Scientist: What is the target?

Colleague: It is protease synthase and sporulation protein PAI 2 from Rhodobacterales, or possibly one domain of it. The site combines a helix near its N-terminus with a helix and tail at its C-terminus.

Scientist: The target sequence is MHPNPAFRQADTARNIAFARAQGFGLLAVATGGAPLISHIPFLLSEDGTRAEFHLVRSNPIARLMSDPLPARLAVQGPHSYVSPDWYGVEDQVPTWNYVAVHLVGQVRLQPQERMRDLLDRQSAEFEARLAPKPEWRAEKMTPDVLERMMRQIVPCEMQVDEIAGTWKLGQNKPEDVRLRAADPLAAAGQGQEVEVLAGLMREPPA

The starting binder, a nanobody, is QVQLQESGGGLVQPGGSLRLSCAASGTTSRLKVAGWYRQAPGKERELVASIILGVILEYAESVEGRFTISRDNVKNTLYLQMNSLKPEDTAMYYCRDISYNSWGQGTQVTVSS

Backbone model:
């Protein structure tokens, strides 16, 4: 961490931008037993203080949300196993490199009349990423069918109190050692988005 | 397999502007982790600006506030908008798809009074 407090806020901005770019994560809530988890698409506000999503009405998490509920939204990014053989130096151990961001706060139900606006905004966000394909829009659906489907889901909001990021990219190693591992990781990595992870290893964010 | 073609370089007076373009072709490049580098005569190649996942922007201290990196996902093109150019910005500018470790051939920028 940079010792200047102003750069701690810049680290938060990078984590916000990452979470917004991903738009999909693991919503977890504590119980008396094993945590409840749902994998959800979401929208995050530019300042990182509000996340919006929806749940199926029968979802156990939704049933707990009569009052605001403590929750964590874990946003997983690129990740891969890193063989110690890829470093080209002795006395290295196996590890996993990865990027992940956690949003921590409270979730609550939103008024049902906000459901259509949320769906329109979510679909627009993800459809834009499929350019040049023409964007799908809800107007393509039979209105009666759309209305019935919307009644089965509930709009939700997280008030985000904390954002924590992990960018484990081999920054603790000499640059040449890190760079040497990036090529074989890109070629033979055992994770997701390994080419993106290799790029991050070549040029770690400051 | 990934091919990068830079354009937009040239001669410009101090205080002027240029917009560099880098068109990616040849299959799989999405410029998800990509950047602009420059190399002045007698100097080592340095990172000028990078973009991560289309949204996370990084800049060299010497160009912050004057240069803007962006990506057009539809055209699969990386841009560098260069404003308030100074003689010390004179260099060969290279596009790199960092995910695939691929380089363009470069485009010359010369800032001269």
């Amino acid at each position: 961490m940079h010792p200047n407090p102003a750069f701690r806020q810049a680290d938060t901005a990078r984590n916000i931008a990452f979470a917004r770019a991903q738009g999909f994560g693991l919503l977890a809530v504590a119980t008396g037993g094993a945590p409840l988890i749902s994998h959800i698409p979401f929208l995050l506000s530019e300042d990182g203080t509000r996340a919006e999503f929806h749940l199926v009405r029968s979802n156990p998490i939704a049933r707990l949300m009569s009052d605001p509920l403590p929750a964590r939204l874990a946003v997983q990014g690129p990740h891969s196993y890193v063989s110690p053989d890829w470093y080209g130096v002795e006395d290295q151990v196996p590890t996993w490199n990865y990027v992940a961001v956690h949003l921590v706060g409270q979730v609550r139900l939103q008024p049902q009349e906000r459901m259509r606006d949320l769906l329109d905004r979510q679909s627009a966000e993800f459809e834009a990423r499929l350019a040049p394909k023409p964007e799908w829009r809800a107007e393509k659906m039979t209105p009666d069918v759309l209305e019935r489907m919307m009644r089965q889901i509930v709009p939700c909001e997280m008030q985000v109190d904390e954002i924590a990021g992990t960018w484990k990219l081999g920054q603790n190693k000499p640059e040449d050692v890190r760079l040497r591992a990036a090529d074989p990781l890109a070629a033979a990595g055992q994770g997701q988005e390994v080419e993106v992870l290799a790029g991050l290893m070549r040029e770690p964010p400051a | 397999q990934v091919q990068l073609q830079e354009s937009g370089g040239g001669l410009v007076q101090p205080g002027g502007s240029l917009r560099l373009s880098c068109a990616a072709s040849g299959t799989t490049s999405r410029l998800k982790v990509a950047g602009w580098y420059r190399q002045a005569p007698g100097k080592e190649r340095e990172l000028v600006a990078s973009i991560i996942l289309g949204v996370i922007l990084e800049y060299a201290e010497s160009v912050e506030g004057r240069f803007t990196i962006s990506r057009d996902n539809v055209k699969n093109t990386l841009y560098l908008q260069m404003n308030s150019l100074k003689p010390e910005d004179t260099a060969m500018y290279y596009c790199r798809d960092i995910s695939y470790n691929s380089w363009g051939q470069g485009t010359q920028v010369t800032v001269s009074s």

How should I read the results?

Colleague: All the structures and outcomes are computed, and none is measured. Numbering runs sequentially along each chain, without an antibody scheme. Each trial is compared with the working design, the best so far.

Scientist: What does the first trial, N101G in the binder's CDR3, do?

Colleague: It is predicted to be deleterious. N101 rests against the target's R202, and with glycine there is no reliable pose. Losing the side chain may remove that support or loosen the loop.

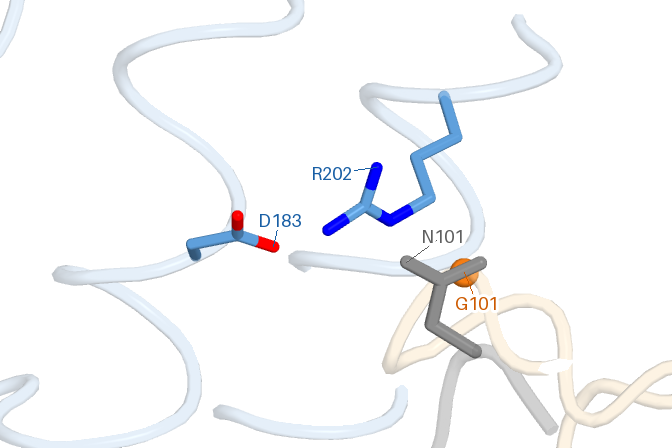
N101G near target D183 and R202, with the old side chain in gray, the new in orange and target residues in blue. Throughout, dashed lines are the polar contacts of just the one model drawn; only those that persist from model to model count as bonds in the text.

Scientist: And V55L in CDR2, together with N101F?

Colleague: That variant is predicted to bind more weakly. V55 touches the target's A21, and N101 its R202. Both replacements are bulkier and might crowd the interface, but the placement is uncertain and neither can be blamed alone.

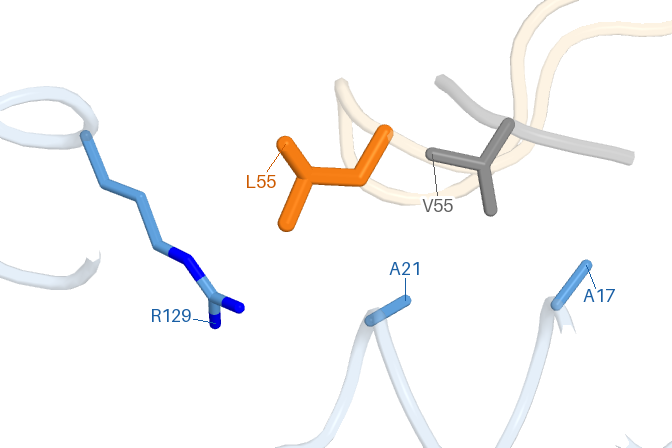
V55L beside target A17, A21 and R129.

Scientist: What about R96Y and N101Y, both in CDR3?

Colleague: They are expected to hurt. R96 forms a salt bridge with the target's E203, despite lying near the like-charged R202. Tyrosine cannot supply that positive charge, which may matter, though N101 changes too and no clear pose emerges.

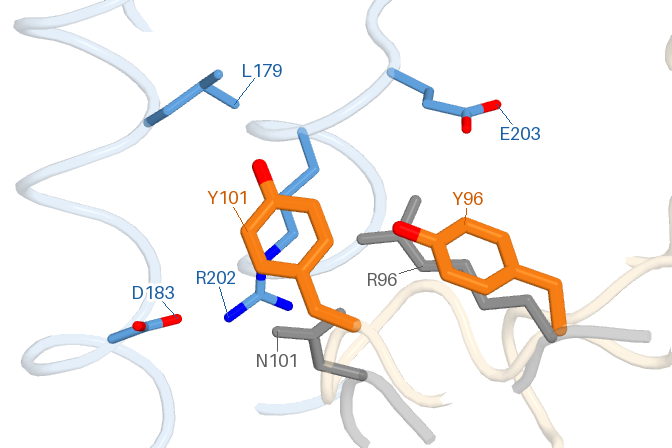
R96Y and N101Y with target L179, D183, R202 and E203.

Scientist: Suppose R96L is paired with I98H in the same loop?

Colleague: Weaker binding is predicted. I98 lies against the target's G199, R202 and E203, and makes a backbone hydrogen bond to R202. The variant has no dependable pose. Removal of the R96 charge is again a suspect, but it isn't tested separately.

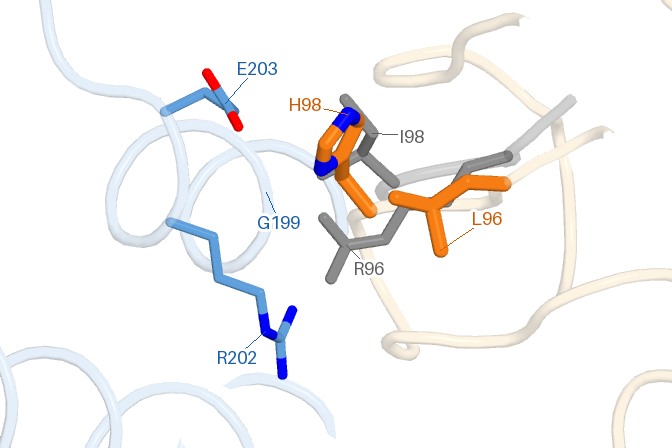
R96L and I98H near target G199, R202 and E203.

Scientist: How does V33E in CDR1 fare with N101Y?

Colleague: The pair is predicted to be deleterious. V33 sits against V196 and G199 of the target's C-terminal helix, a nonpolar surface where burying a carboxylate could be costly. With two mutations and an unresolved pose, that remains an inference.

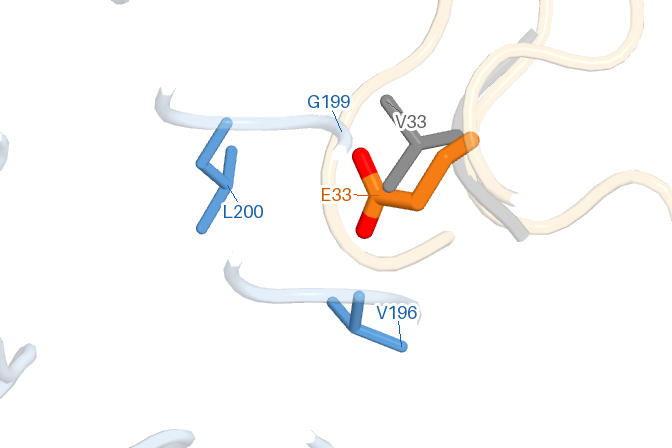
V33E laid onto the earlier design's pose, with target V196, G199 and L200.

Scientist: What happens with L53W and I56K in CDR2?

Colleague: This variant is expected to bind more weakly. L53 contacts the target's F18 and V196, while I56 contacts R14, A17 and F18. Tryptophan may be too large, or lysine may be repelled by R14; the binder isn't placed firmly enough to tell.

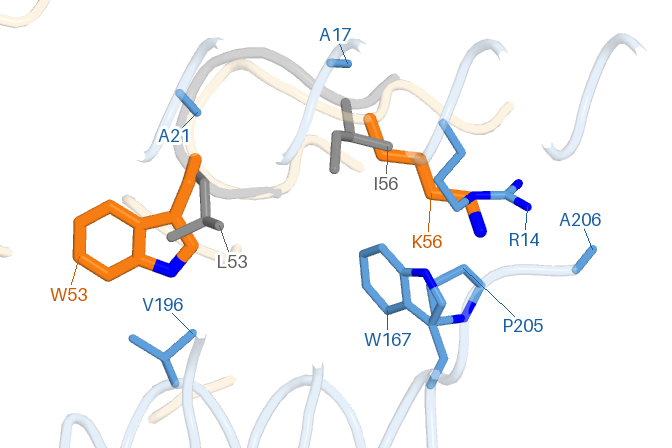
L53W and I56K laid onto the earlier design's pose, with target residues including R14, A17, W167 and V196.

Scientist: And Y100H alone, in CDR3?

Colleague: It is predicted to be beneficial, and joins the working design. Tyrosine simply leans on the target's E195, whereas histidine hydrogen-bonds to it. A smaller ring with a donor nitrogen plausibly suits that carboxylate better.

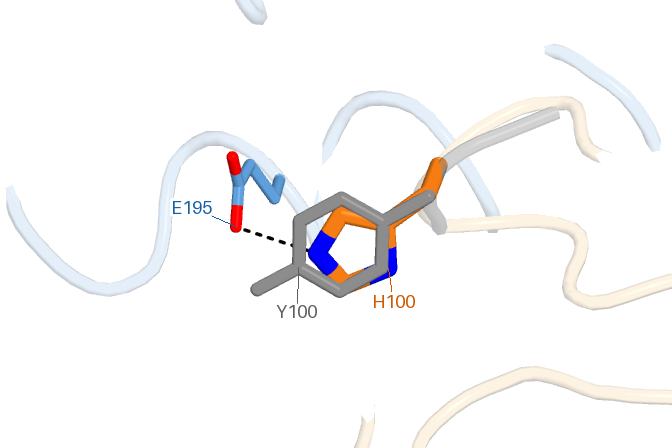
Y100H next to target E195.

Scientist: What comes of V33P in CDR1 with I56V in CDR2?

Colleague: They are expected to hurt badly, and no convincing pose remains. Proline could distort the backbone facing the target's V196 and G199. Valine shortens a side chain that, in the working design, reaches R14, A17, F18 and W167. Either could contribute.

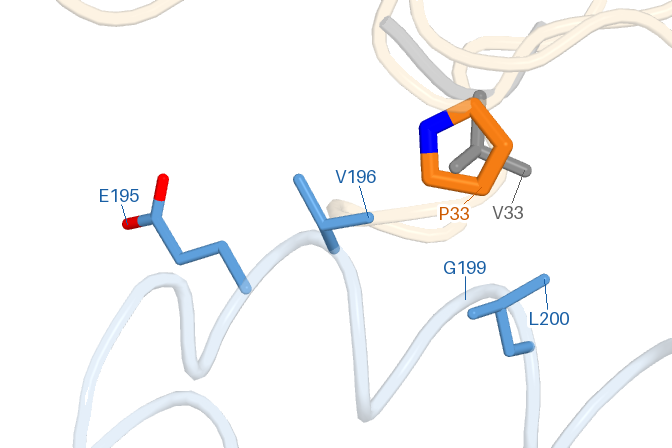
V33P with target E195, V196, G199 and L200.

Scientist: What does S99N do in CDR3?

Colleague: It is predicted to be strongly deleterious. S99 touches the target's E195 and hydrogen-bonds through its backbone to R202. Asparagine could in principle keep that bond, yet the binder has no trustworthy placement. The contacts don't explain why.

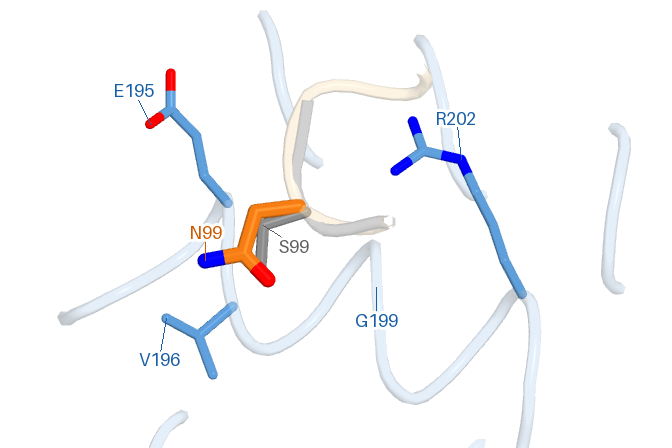
S99N near target E195, V196, G199 and R202.

Scientist: And I56L, back in CDR2?

Colleague: That is predicted to be neutral, so isoleucine stays. Leucine keeps the contacts with the target's R14, A17 and W167 while losing F18, which suggests this position can do without touching F18.

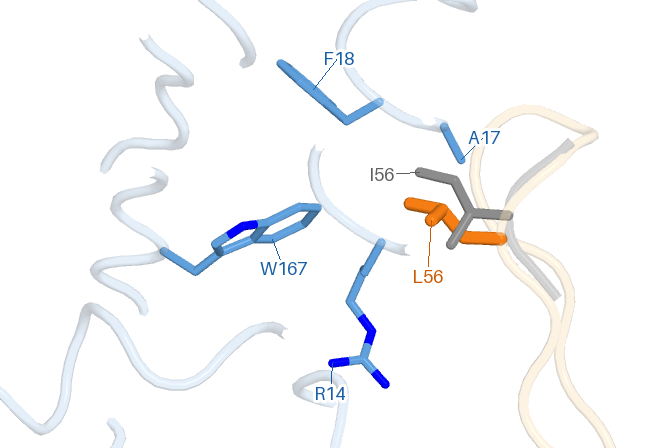
I56L among target R14, A17, F18 and W167.

Scientist: How about L53Y in CDR2 plus S99E in CDR3?

Colleague: This variant is predicted to bind more tightly, and both mutations carry forward. In the working design, L53 touches only the target's F18. Tyrosine also reaches Q22, P78 and V196, and hydrogen-bonds to E193. E99 keeps the backbone bond to R202 and adds contact with V196, although its charge sits close to E195.

Scientist: Can you separate their effects?

Colleague: Not from this trial. A ring with a polar tip seems suited to that mixed surface, but neighbors shift too. The binder's L57 gains a backbone hydrogen bond to the target's R14 and contact with W167, while V33 loses G199 and I56 loses F18.

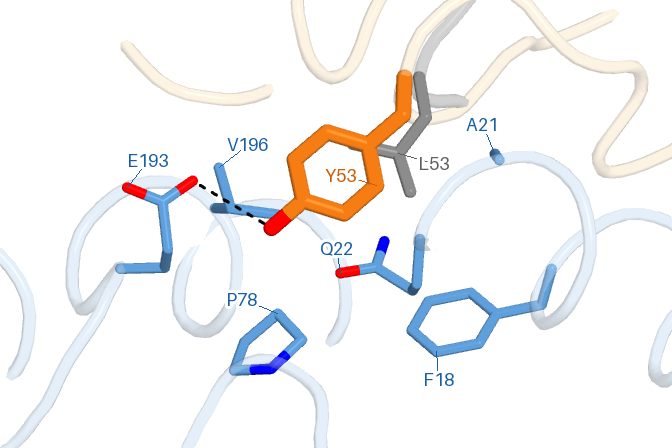
L53Y with target F18, Q22, P78, E193 and V196.

Scientist: What about E58D in CDR2 with E99W?

Colleague: Much weaker binding is predicted, with no settled pose. E58 only grazes the target's tail, P204 to A206, while E99 lies against E195 and V196. Tryptophan might not fit along that helix, though the shorter aspartate could also be responsible.

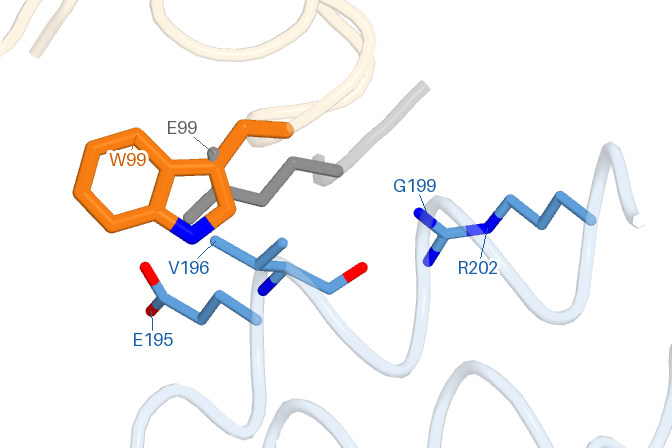
E99W beside target E195, V196, G199 and R202.

Scientist: And Y53V by itself?

Colleague: It is expected to hurt. Valine touches the target's F18 and L200, but gives up Q22, P78, V196 and the hydrogen bond to E193. The binder's framework residues Y37 and L47 also lose their packing against E203. This single mutation supports the idea that tyrosine's reach and hydroxyl matter.

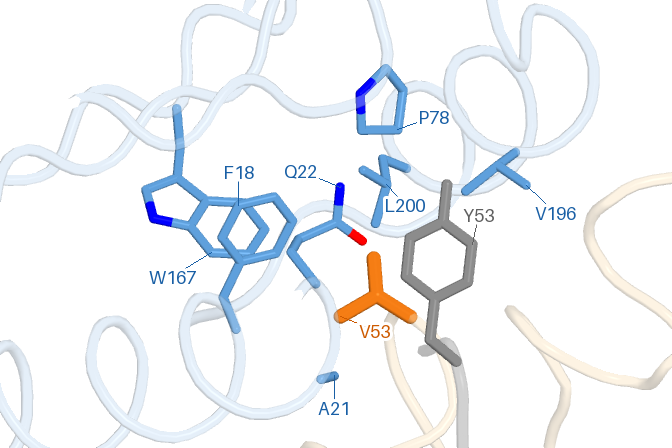
Y53V with target residues including F18, Q22, P78 and L200.

Scientist: What follows from I52L in CDR2 with I98H in CDR3?

Colleague: The combination is predicted to be beneficial and becomes the working design. I52 contacts the target's V196 and L200; leucine keeps L200 and trades V196 for F18 and W167. Its different branching may fit those aromatic rings better, and the binder's V33 regains G199.

H98 keeps isoleucine's contacts with G199 and E203 and the backbone bond to R202. Neither mutation is isolated, but I98H is evidently tolerated here, which adds suspicion to R96L in their earlier pairing.

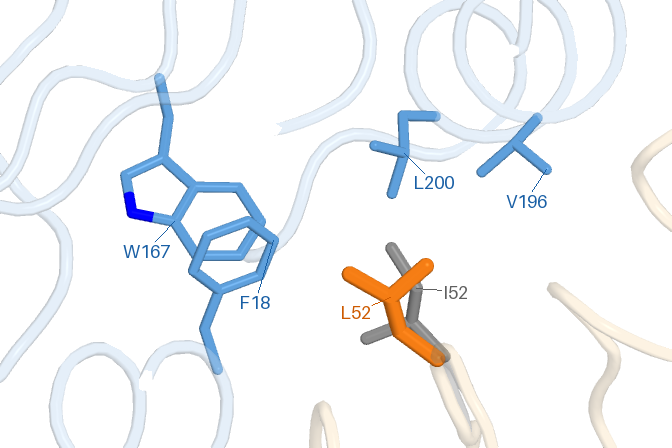
I52L among target F18, W167, V196 and L200.

Scientist: How do K32R in CDR1 and L57T in CDR2 fare?

Colleague: Together they are predicted to weaken binding. Arginine preserves lysine's salt bridge with the target's E193 and its contact with V196. Threonine holds no lasting contact, whereas L57 has the backbone bond to R14 and lies against R14, W167 and P205. That makes L57T the likelier cause, though unproven.

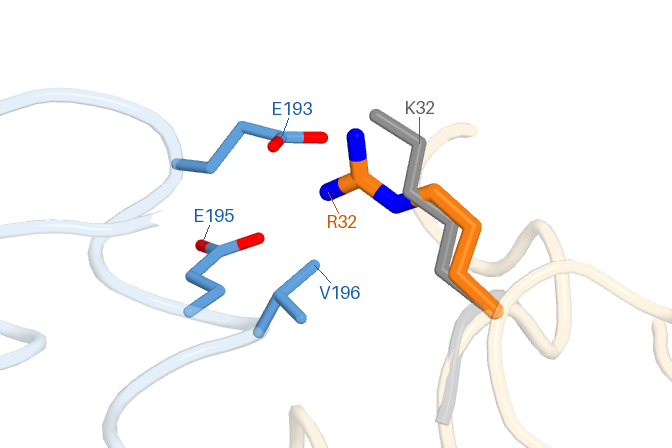
K32R near target E193, E195 and V196.

Scientist: And Y53L with H98A?

Colleague: They are predicted to be strongly deleterious. Leucine touches the target's F18, P78, W167 and L200, but loses Q22, V196 and the E193 hydrogen bond. Its neighbor L52 also loses F18 and W167. Alanine keeps histidine's partners, though with less surface to offer. The result fits a preference for tyrosine at 53, but H98A may share the blame.

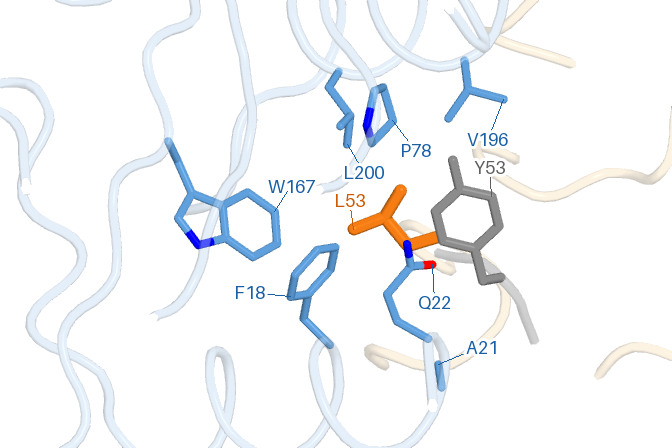
Y53L with target residues including F18, P78, W167 and L200.

Scientist: What about E99I and N101L in CDR3?

Colleague: That variant is predicted to bind far more weakly. I99 keeps the contacts with the target's E195, V196 and R202 and removes the charge repulsion, and L101 still touches R202. Elsewhere, though, the binder's R96 loses its salt bridge to E203, and Y37 no longer packs against that glutamate. The nonpolar pair may shift the loop and weaken the hold on E203.

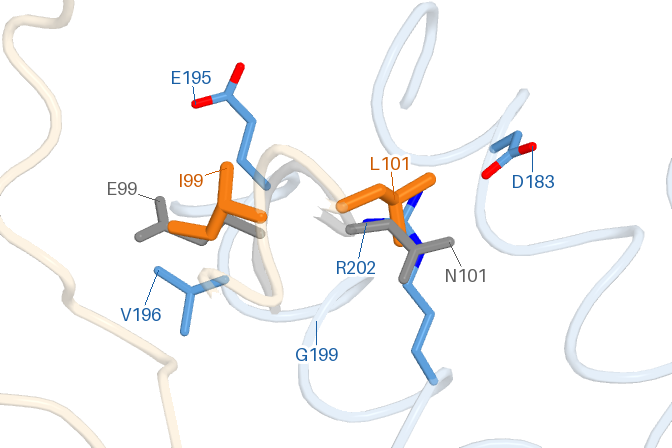
E99I and N101L with target D183, E195, V196, G199 and R202.

Scientist: And K32W with V33L in CDR1?

Colleague: A large loss of binding is predicted, without a credible pose. Tryptophan cannot replace K32's salt bridge to the target's E193, and leucine may crowd V196 and G199 where V33 fits. Their effects can't be separated.

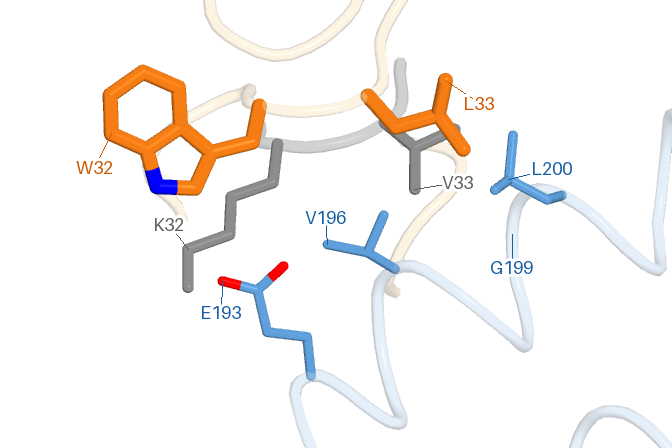
K32W and V33L near target E193, V196, G199 and L200.

Scientist: Which design is best overall?

Colleague: The one carrying I52L, L53Y, I98H, S99E and Y100H. It is predicted to bind much more tightly than the start, although its modelled interface is only moderately certain. Its sequence is QVQLQESGGGLVQPGGSLRLSCAASGTTSRLKVAGWYRQAPGKERELVASILYGVILEYAESVEGRFTISRDNVKNTLYLQMNSLKPEDTAMYYCRDHEHNSWGQGTQVTVSS

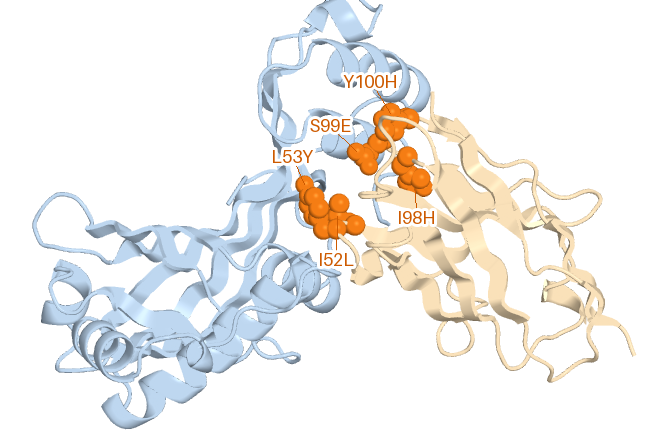
The whole final complex, with the target pale blue, the binder pale orange and the side chains that differ from the start as orange spheres.

Scientist: So what does this target want from a binder?

Colleague: The predictions favor nonpolar packing bordered by polar partners. In CDR2, that means leucine at 52 against the target's F18, W167 and L200, tyrosine at 53 reaching from F18 to E193, and leucine at 57 beside R14 and W167. Position 56 accepts isoleucine or leucine. In CDR1, they favor a positive residue at 32 for E193, and a compact valine at 33 against V196 and G199.

The target's E203 is met by the binder's R96 and Y37, while the backbones of H98 and E99 bond to R202 and N101 rests against it. Histidine is preferred to tyrosine at 100, although its bond to E195 doesn't appear in the final model.

Scientist: And what should a designer avoid?

Colleague: The clearest predicted penalties are valine at 53, asparagine at 99 and glycine at 101. Paired mutations also argue, less directly, against removing the positive charges at 32 and 96, putting charge, proline or extra bulk at 33, and placing large nonpolar side chains at 99 or 101.